The target is a carrier domain-containing protein from Musicola.

Target sequence: MSLDLYYDDVVAAIGLVLETDDLSELSPHTHLERDLGFTSGVFIELLMYLEERVDDLSINPVTLDTEQIATIEALCRFIHTQRENNASCA

Starting binder sequence: SRLIREVEALKDYFAEKLRERLRAGVEITPDRFVNYVQLYFVFARHLIRRAGGVTGRERREIRRINAQTFRAAARLLRRAGRRDLLRALRALQ

Backbone model:
Amino acid sequence: MSLDLYYDDVVAAIGLVLETDDLSELSPHTHLERDLGFTSGVFIELLMYLEERVDDLSINPVTLDTEQIATIEALCRFIHTQRENNASCA
Amino acid sequence: SRLIREVEALKDYFAEKLRERLRAGVEITPDRFVNYVQLYFVFARHLIRRAGGVTGRERREIRRINAQTFRAAARLLRRAGRRDLLRALRALQ
């Protein structure tokens, strides 16, 4: 469910922060750090971009566990959880 | 050490991207800026955890790097005339 909703947005955001069109090898299992070489700064850029692009997304840095965003699939689940928490507690 | 180099790289990237956003005129509210700063600390802690902890010497050096990060951000915000963001930055200390 979360993959269907967020995968395309996540893949597009990855392309923007890495400044590449070559996204054909990405999959839900792709590891951002190990497979794509994400540094901590690039992670921050990705999260800020997603917050700007995904409606009603407000990322809570205080509770963020970096394992929740380790793969594309995990990031999709994380986005979904953050949005549902915002909708429930708004 | 590798940990210190990674934290310094995080500092440099954070400062560079803040500069780019300020120059580009990207709308930055105080709330979004606070999140940006807090993300810096989230990922600094991640680096420490991945390294398996920190020595006393490394802890002191990371404190020094964090202070440099705040000073660099403050200079950028002053030059951009963003007193609202500068107040938010100081409140985080």

All structures and binding effects described here are computational predictions, and none comes from an experimental measurement.

The first mutant combines R32H and L39Q, and on a quick pass the pair seems to hurt predicted binding badly. In the starting design, our first reference, binder Arg32 forms salt bridges with target Glu51 and Glu52, while binder Leu39 rests against target Ile44, Leu47, Met48 and Pro61. The mutant cannot be placed reliably on the target. Histidine is shorter than arginine and mostly uncharged, and glutamine brings a polar amide to a greasy patch, so either could be responsible.

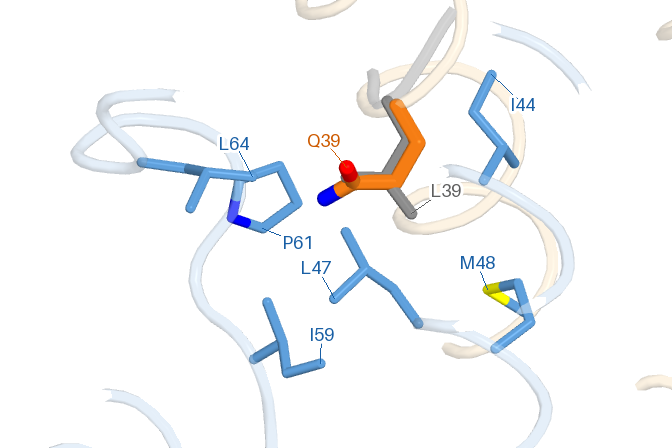
L39Q laid onto the earlier design's pose, with the old side chain in gray, the new one in orange, and target residues including Ile44, Leu47, Met48 and Pro61 in blue. These views use one predicted model apiece and draw its polar contacts as dashes; some don't hold up in repeat predictions, and the text doesn't count them.

The D31E and R32K mutant is expected to bind much more strongly than the reference. Neither Asp31 nor Glu31 of the binder holds a steady contact, and Lys32 gives up the arginine's salt bridges, only grazing target Met48, Glu51 and Glu52. Elsewhere, binder Tyr36 gains a hydrogen bond to target Glu45, and binder Leu39 loses Met48. These contacts do not readily explain so large a gain. Both mutations are carried into the new reference.

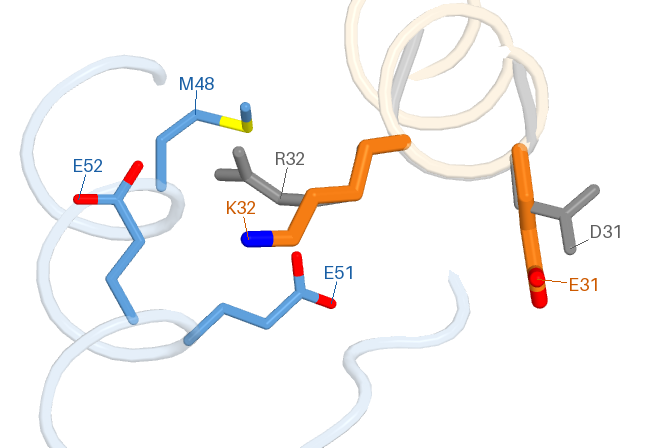
R32K and D31E, shown with target Met48, Glu51 and Glu52.

With Y36K and Y40E, the modelled association with the target seems to deteriorate sharply. Binder Tyr36 lies against target Ile44 and Met48 and hydrogen-bonds to Glu45. Lysine keeps Met48 and makes a salt bridge to Glu45, but loses Ile44. Binder position 40 only brushes Ile44 with either side chain. Losing aromatic cover, or bringing a negative charge near an acidic target, may outweigh the new ion pair.

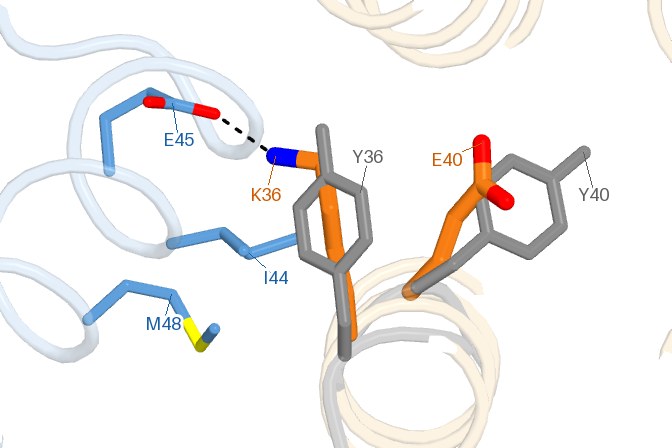
Y36K and Y40E beside target Ile44, Glu45 and Met48.

From what the model says, Y13V likely diminishes binding a great deal. Tyr13, on the binder's first helix, spans target Gly41, Val42 and Glu45, whereas valine reaches only Gly41. Binder Arg21 and Tyr36 also lose their bonds to Glu45, although binder His46 gains one to target Glu33. Glycine leaves room on a helix surface for a broad ring to lie flat, and valine is probably too small to cover that space.

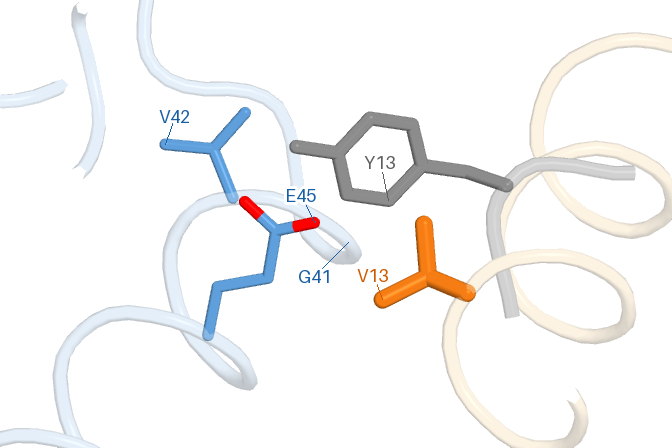
Y13V near target Gly41, Val42 and Glu45.

The predicted annotation for R21Y with L39I is strongly affinity-reducing. In the reference, binder Arg21 pairs with target Glu45, and binder Leu39 touches target Ile44, Leu47 and Pro61. No dependable arrangement emerges for the mutant. Tyrosine cannot form the salt bridge, and isoleucine, though as hydrophobic as leucine, branches closer to the backbone and may fit the patch differently. Their effects cannot be separated here.

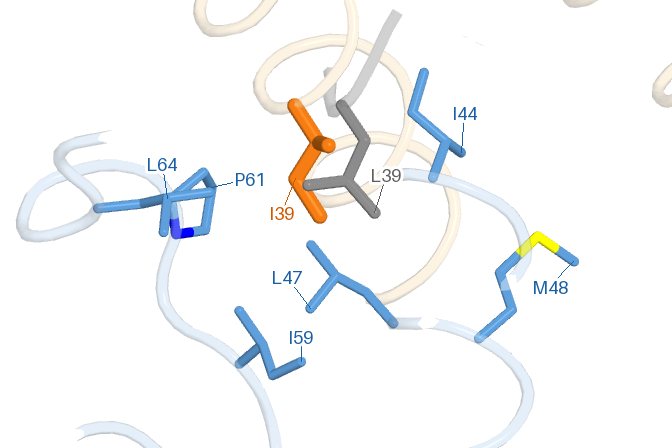
L39I among target Ile44, Leu47, Met48, Ile59, Pro61 and Leu64.

A quick pass on Y13L with F43Y suggests serious harm to predicted binding. Binder Phe43 sits in a largely nonpolar hollow lined by the target's Ser40, Phe43, Ile44, Leu47, Leu64, Thr66 and Ile69. The mutant's position on the target is uncertain. An added hydroxyl could be costly to bury in that hollow, while leucine at binder position 13 removes the ring that covers target Gly41 and Val42.

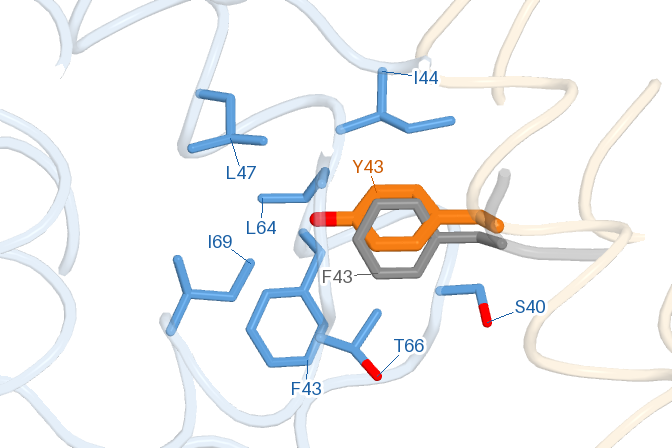
F43Y with target Ser40, Phe43, Ile44, Leu47, Leu64, Thr66 and Ile69.

The F43L and R50W mutant is expected to bind far more weakly than the reference. It too has no trustworthy placement. Leucine preserves the greasy character of binder Phe43 but may underfill its hollow, and tryptophan cannot replace the salt bridge from binder Arg50 to target Glu33. Both are plausible causes.

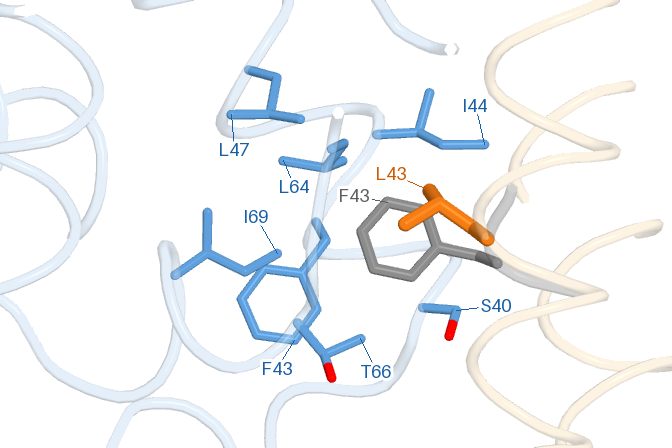
F43L surrounded by target residues including Phe43, Ile44, Leu47 and Ile69.

With R50H alone, the computed association appears to deteriorate greatly. The salt bridge to target Glu33 disappears, and the binder's new histidine finds no lasting partner. This isolated change suggests that position 50 needs a long, positively charged side chain, which neither histidine nor tryptophan provides.

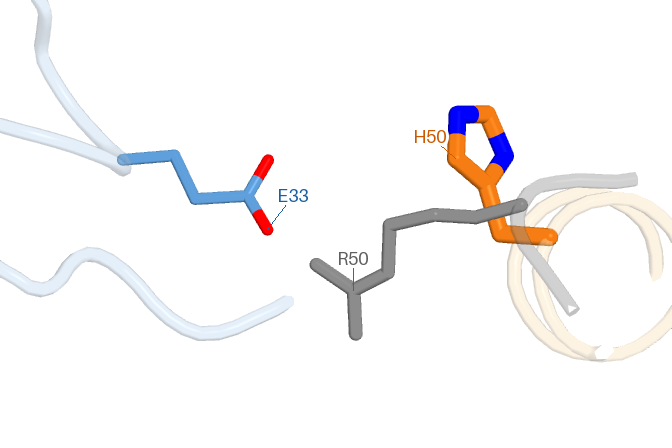
R50H and target Glu33.

According to the model, N35W likely has little effect on binding. Binder Asn35 touches only target Pro61. Tryptophan also reaches Leu47, Met48 and Glu51, and hydrogen-bonds to Glu51 and the backbone of Ile59. Smaller gains appear elsewhere, but the binder's first helix loses the contacts from Leu10 to target Ser40, Tyr13 to Val42, and Arg21 to Glu45. The gains and losses may cancel, which is a reason to inspect the whole interface after any mutation. The reference keeps Asn35.

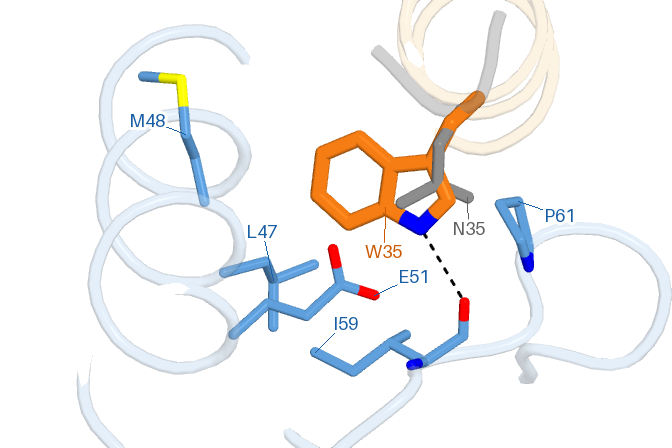
N35W alongside target Leu47, Met48, Glu51, Ile59 and Pro61.

For Y13K with Y40F, the prediction reads as heavily affinity-reducing. Like valine, lysine at binder position 13 retains only target Gly41, while binder Phe40 skims target Ile44 much as tyrosine does. Binder Lys17 and Arg49 form new salt bridges to target Glu45 and Asp65, but binder Arg21 and Tyr36 let go of Glu45. The resemblance to Y13V points toward the missing Tyr13 ring.

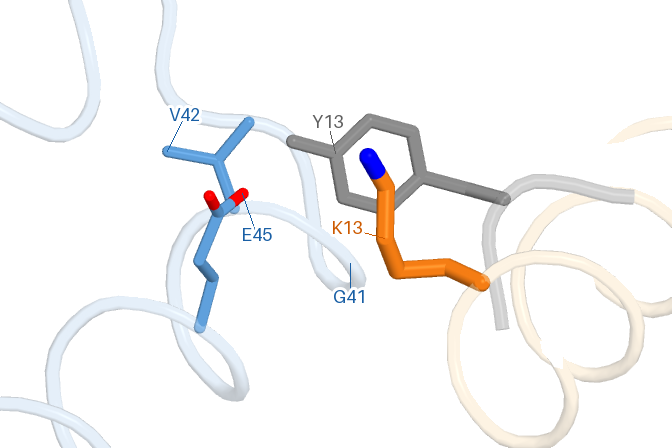
Y13K with target Gly41, Val42 and Glu45.

At first pass, Y36K with L47G seems to hurt modelled binding severely. The mutant does not settle convincingly on the target. It again lacks the binder Tyr36 ring that lies against target Ile44 and Met48. Binder Leu47 makes only glancing contact with target Ser40, but glycine tends to destabilize helices and could loosen the one carrying much of the interface.

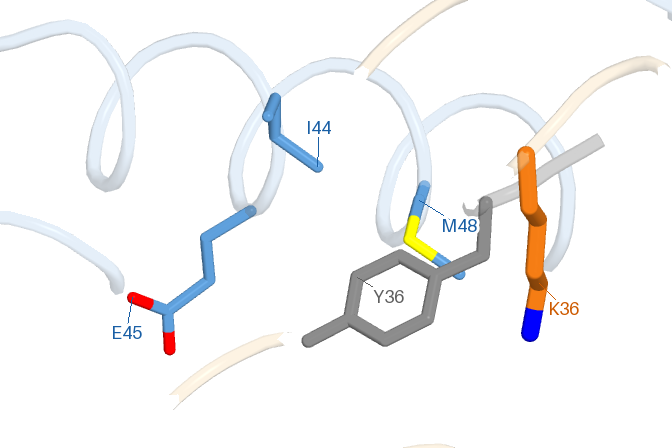
Y36K next to target Ile44, Glu45 and Met48.

The L39W mutant is predicted to show stronger binding than the reference. Binder Trp39 keeps the leucine's contacts with target Ile44, Leu47 and Pro61, adds Met48, Glu51, Ile59 and Leu64, and hydrogen-bonds to the Ile59 backbone. Target Glu45 changes partners, leaving binder Arg21 and Tyr36 for Tyr13 and Lys17, and Tyr36 also loses Ile44. The large indole probably fills the space between the target's helix and loop better than leucine, glutamine or isoleucine can, with its NH supplying a polar anchor. This mutant becomes the reference.

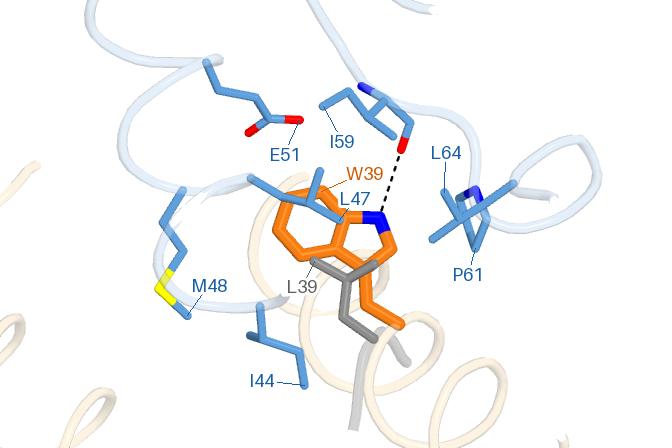
L39W with target Ile44, Leu47, Met48, Glu51, Ile59, Pro61 and Leu64.

With Y40F on its own, the predicted association seems to hold. Either ring at this binder position makes only marginal contact with target Ile44, so the hydroxyl appears dispensable. Although the reference has since changed, this supports Y13K as the main liability in the earlier pairing with Y40F. Tyr40 stays.

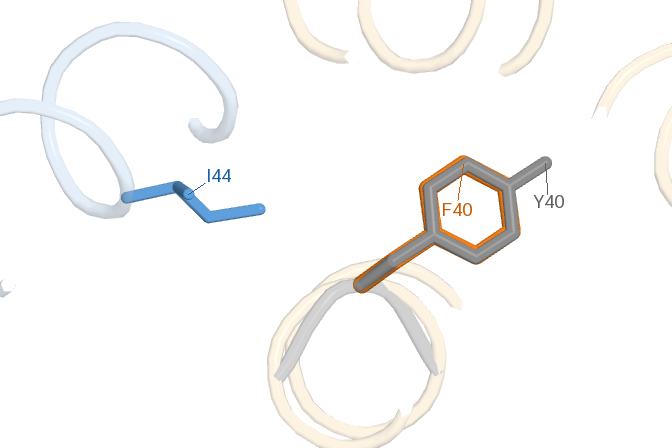
Y40F beside target Ile44.

The model indicates that K32R with A44V likely enhances binding. Binder Lys32 scarcely reaches target Glu51, whereas arginine lies against it, forms a salt bridge and hydrogen-bonds to its backbone. Binder Asn35 also gains a hydrogen bond to Glu51. Neither alanine nor valine at binder position 44 has a persistent target contact. Arginine's ability to donate several hydrogen bonds may help here, but an earlier gain came with its removal, and both changes had a companion mutation, so it cannot take the credit alone. Both mutations join the reference.

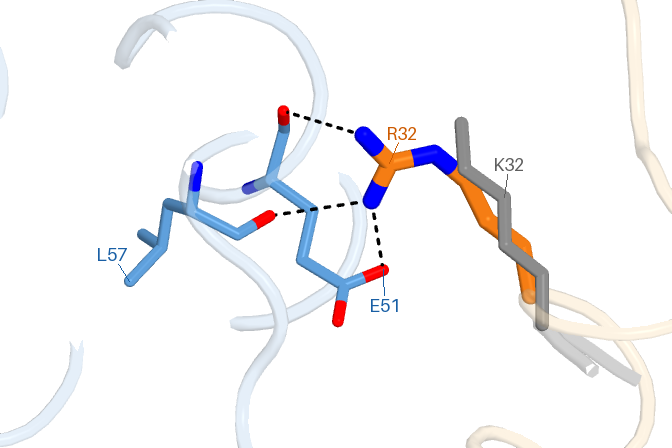
K32R near target Glu51 and Leu57.

The computed annotation for Y13L with R32V is strongly affinity-reducing. No reliable complex is obtained. Leucine lacks the ring and hydroxyl with which binder Tyr13 now covers target Gly41 and Val42 and bonds to Glu45. Valine at binder position 32 cannot reproduce the polar bonds to target Glu51, so two separate parts of the interface are disturbed together.

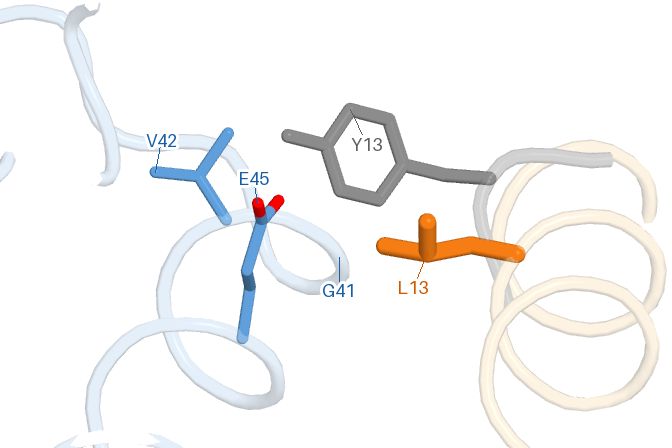
Y13L by target Gly41, Val42 and Glu45.

A quick look at R21N with H46Y suggests a large drop in predicted binding. In the current reference, binder Arg21 leans on target Met48 and pairs with Glu52, while binder His46 touches and hydrogen-bonds to target Thr66. How the mutant would sit remains unresolved. Asparagine lacks arginine's reach and charge, and tyrosine may be too long to reproduce the histidine's bond.

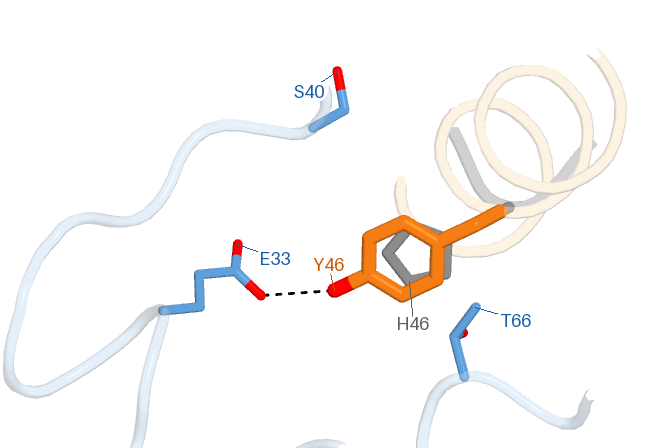
H46Y with target Glu33, Ser40 and Thr66.

The L10N mutant is expected to bind far more weakly than the reference. Binder Asn10 keeps the leucine's contact with target Ser40 and adds a hydrogen bond to the Gly41 backbone. However, binder Phe14 loses target Ile44, Arg32 loses its bond to the Glu51 backbone, and Asn35 loses its bond to Glu51, with some new packing elsewhere. Asparagine is polar and a poorer helix former, so it may unsettle the first helix. An extra hydrogen bond need not repay that cost.

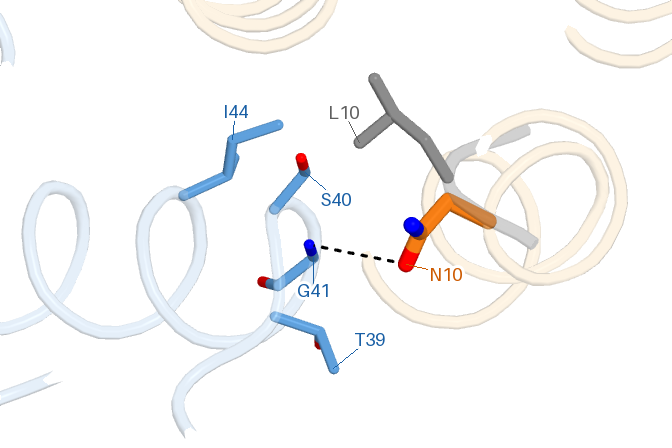
L10N among target Thr39, Ser40, Gly41 and Ile44.

The best design overall is the reference established by K32R and A44V. It differs from the start by D31E, L39W and A44V, since position 32 has returned to arginine. It is predicted to bind far better than the starting design, and its interface is modelled with confidence.

Final binder sequence: SRLIREVEALKDYFAEKLRERLRAGVEITPERFVNYVQWYFVFVRHLIRRAGGVTGRERREIRRINAQTFRAAARLLRRAGRRDLLRALRALQ

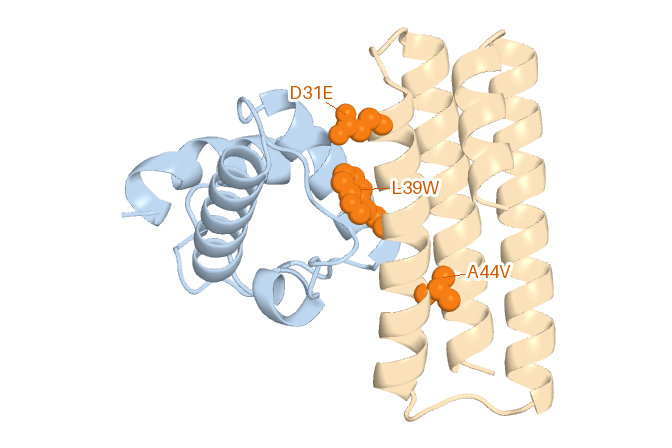
The whole final complex, with the target in pale blue, the binder in pale orange, and side chains that differ from the start as orange spheres.

For this target, the predictions favor an aromatic center on the binder's second helix. Tryptophan at binder position 39 covers the patch around target Ile44, Leu47, Met48 and Pro61 and bonds to the Ile59 backbone. Phenylalanine at binder position 43 occupies the neighboring hollow, with binder Tyr36 and His46 meeting target Met48 and Thr66, although these positions were changed only alongside others. On the binder's first helix, the predictions favor tyrosine at 13, over target Gly41 and Val42, and leucine at 10, against Ser40.

Around this center, they favor long, positive side chains facing the target's glutamates. The clearest case is binder Arg50 with target Glu33, and the final design also pairs Lys17 with Glu45, Arg21 with Glu52, and Arg32 with Glu51. Binder position 40 tolerates tyrosine or phenylalanine, and tryptophan at 35 brings no net predicted gain. The changes to avoid are removing the ring at 13, putting asparagine at 10, losing the charge at 50, and trading nonpolar packing for a new salt bridge or hydrogen bond.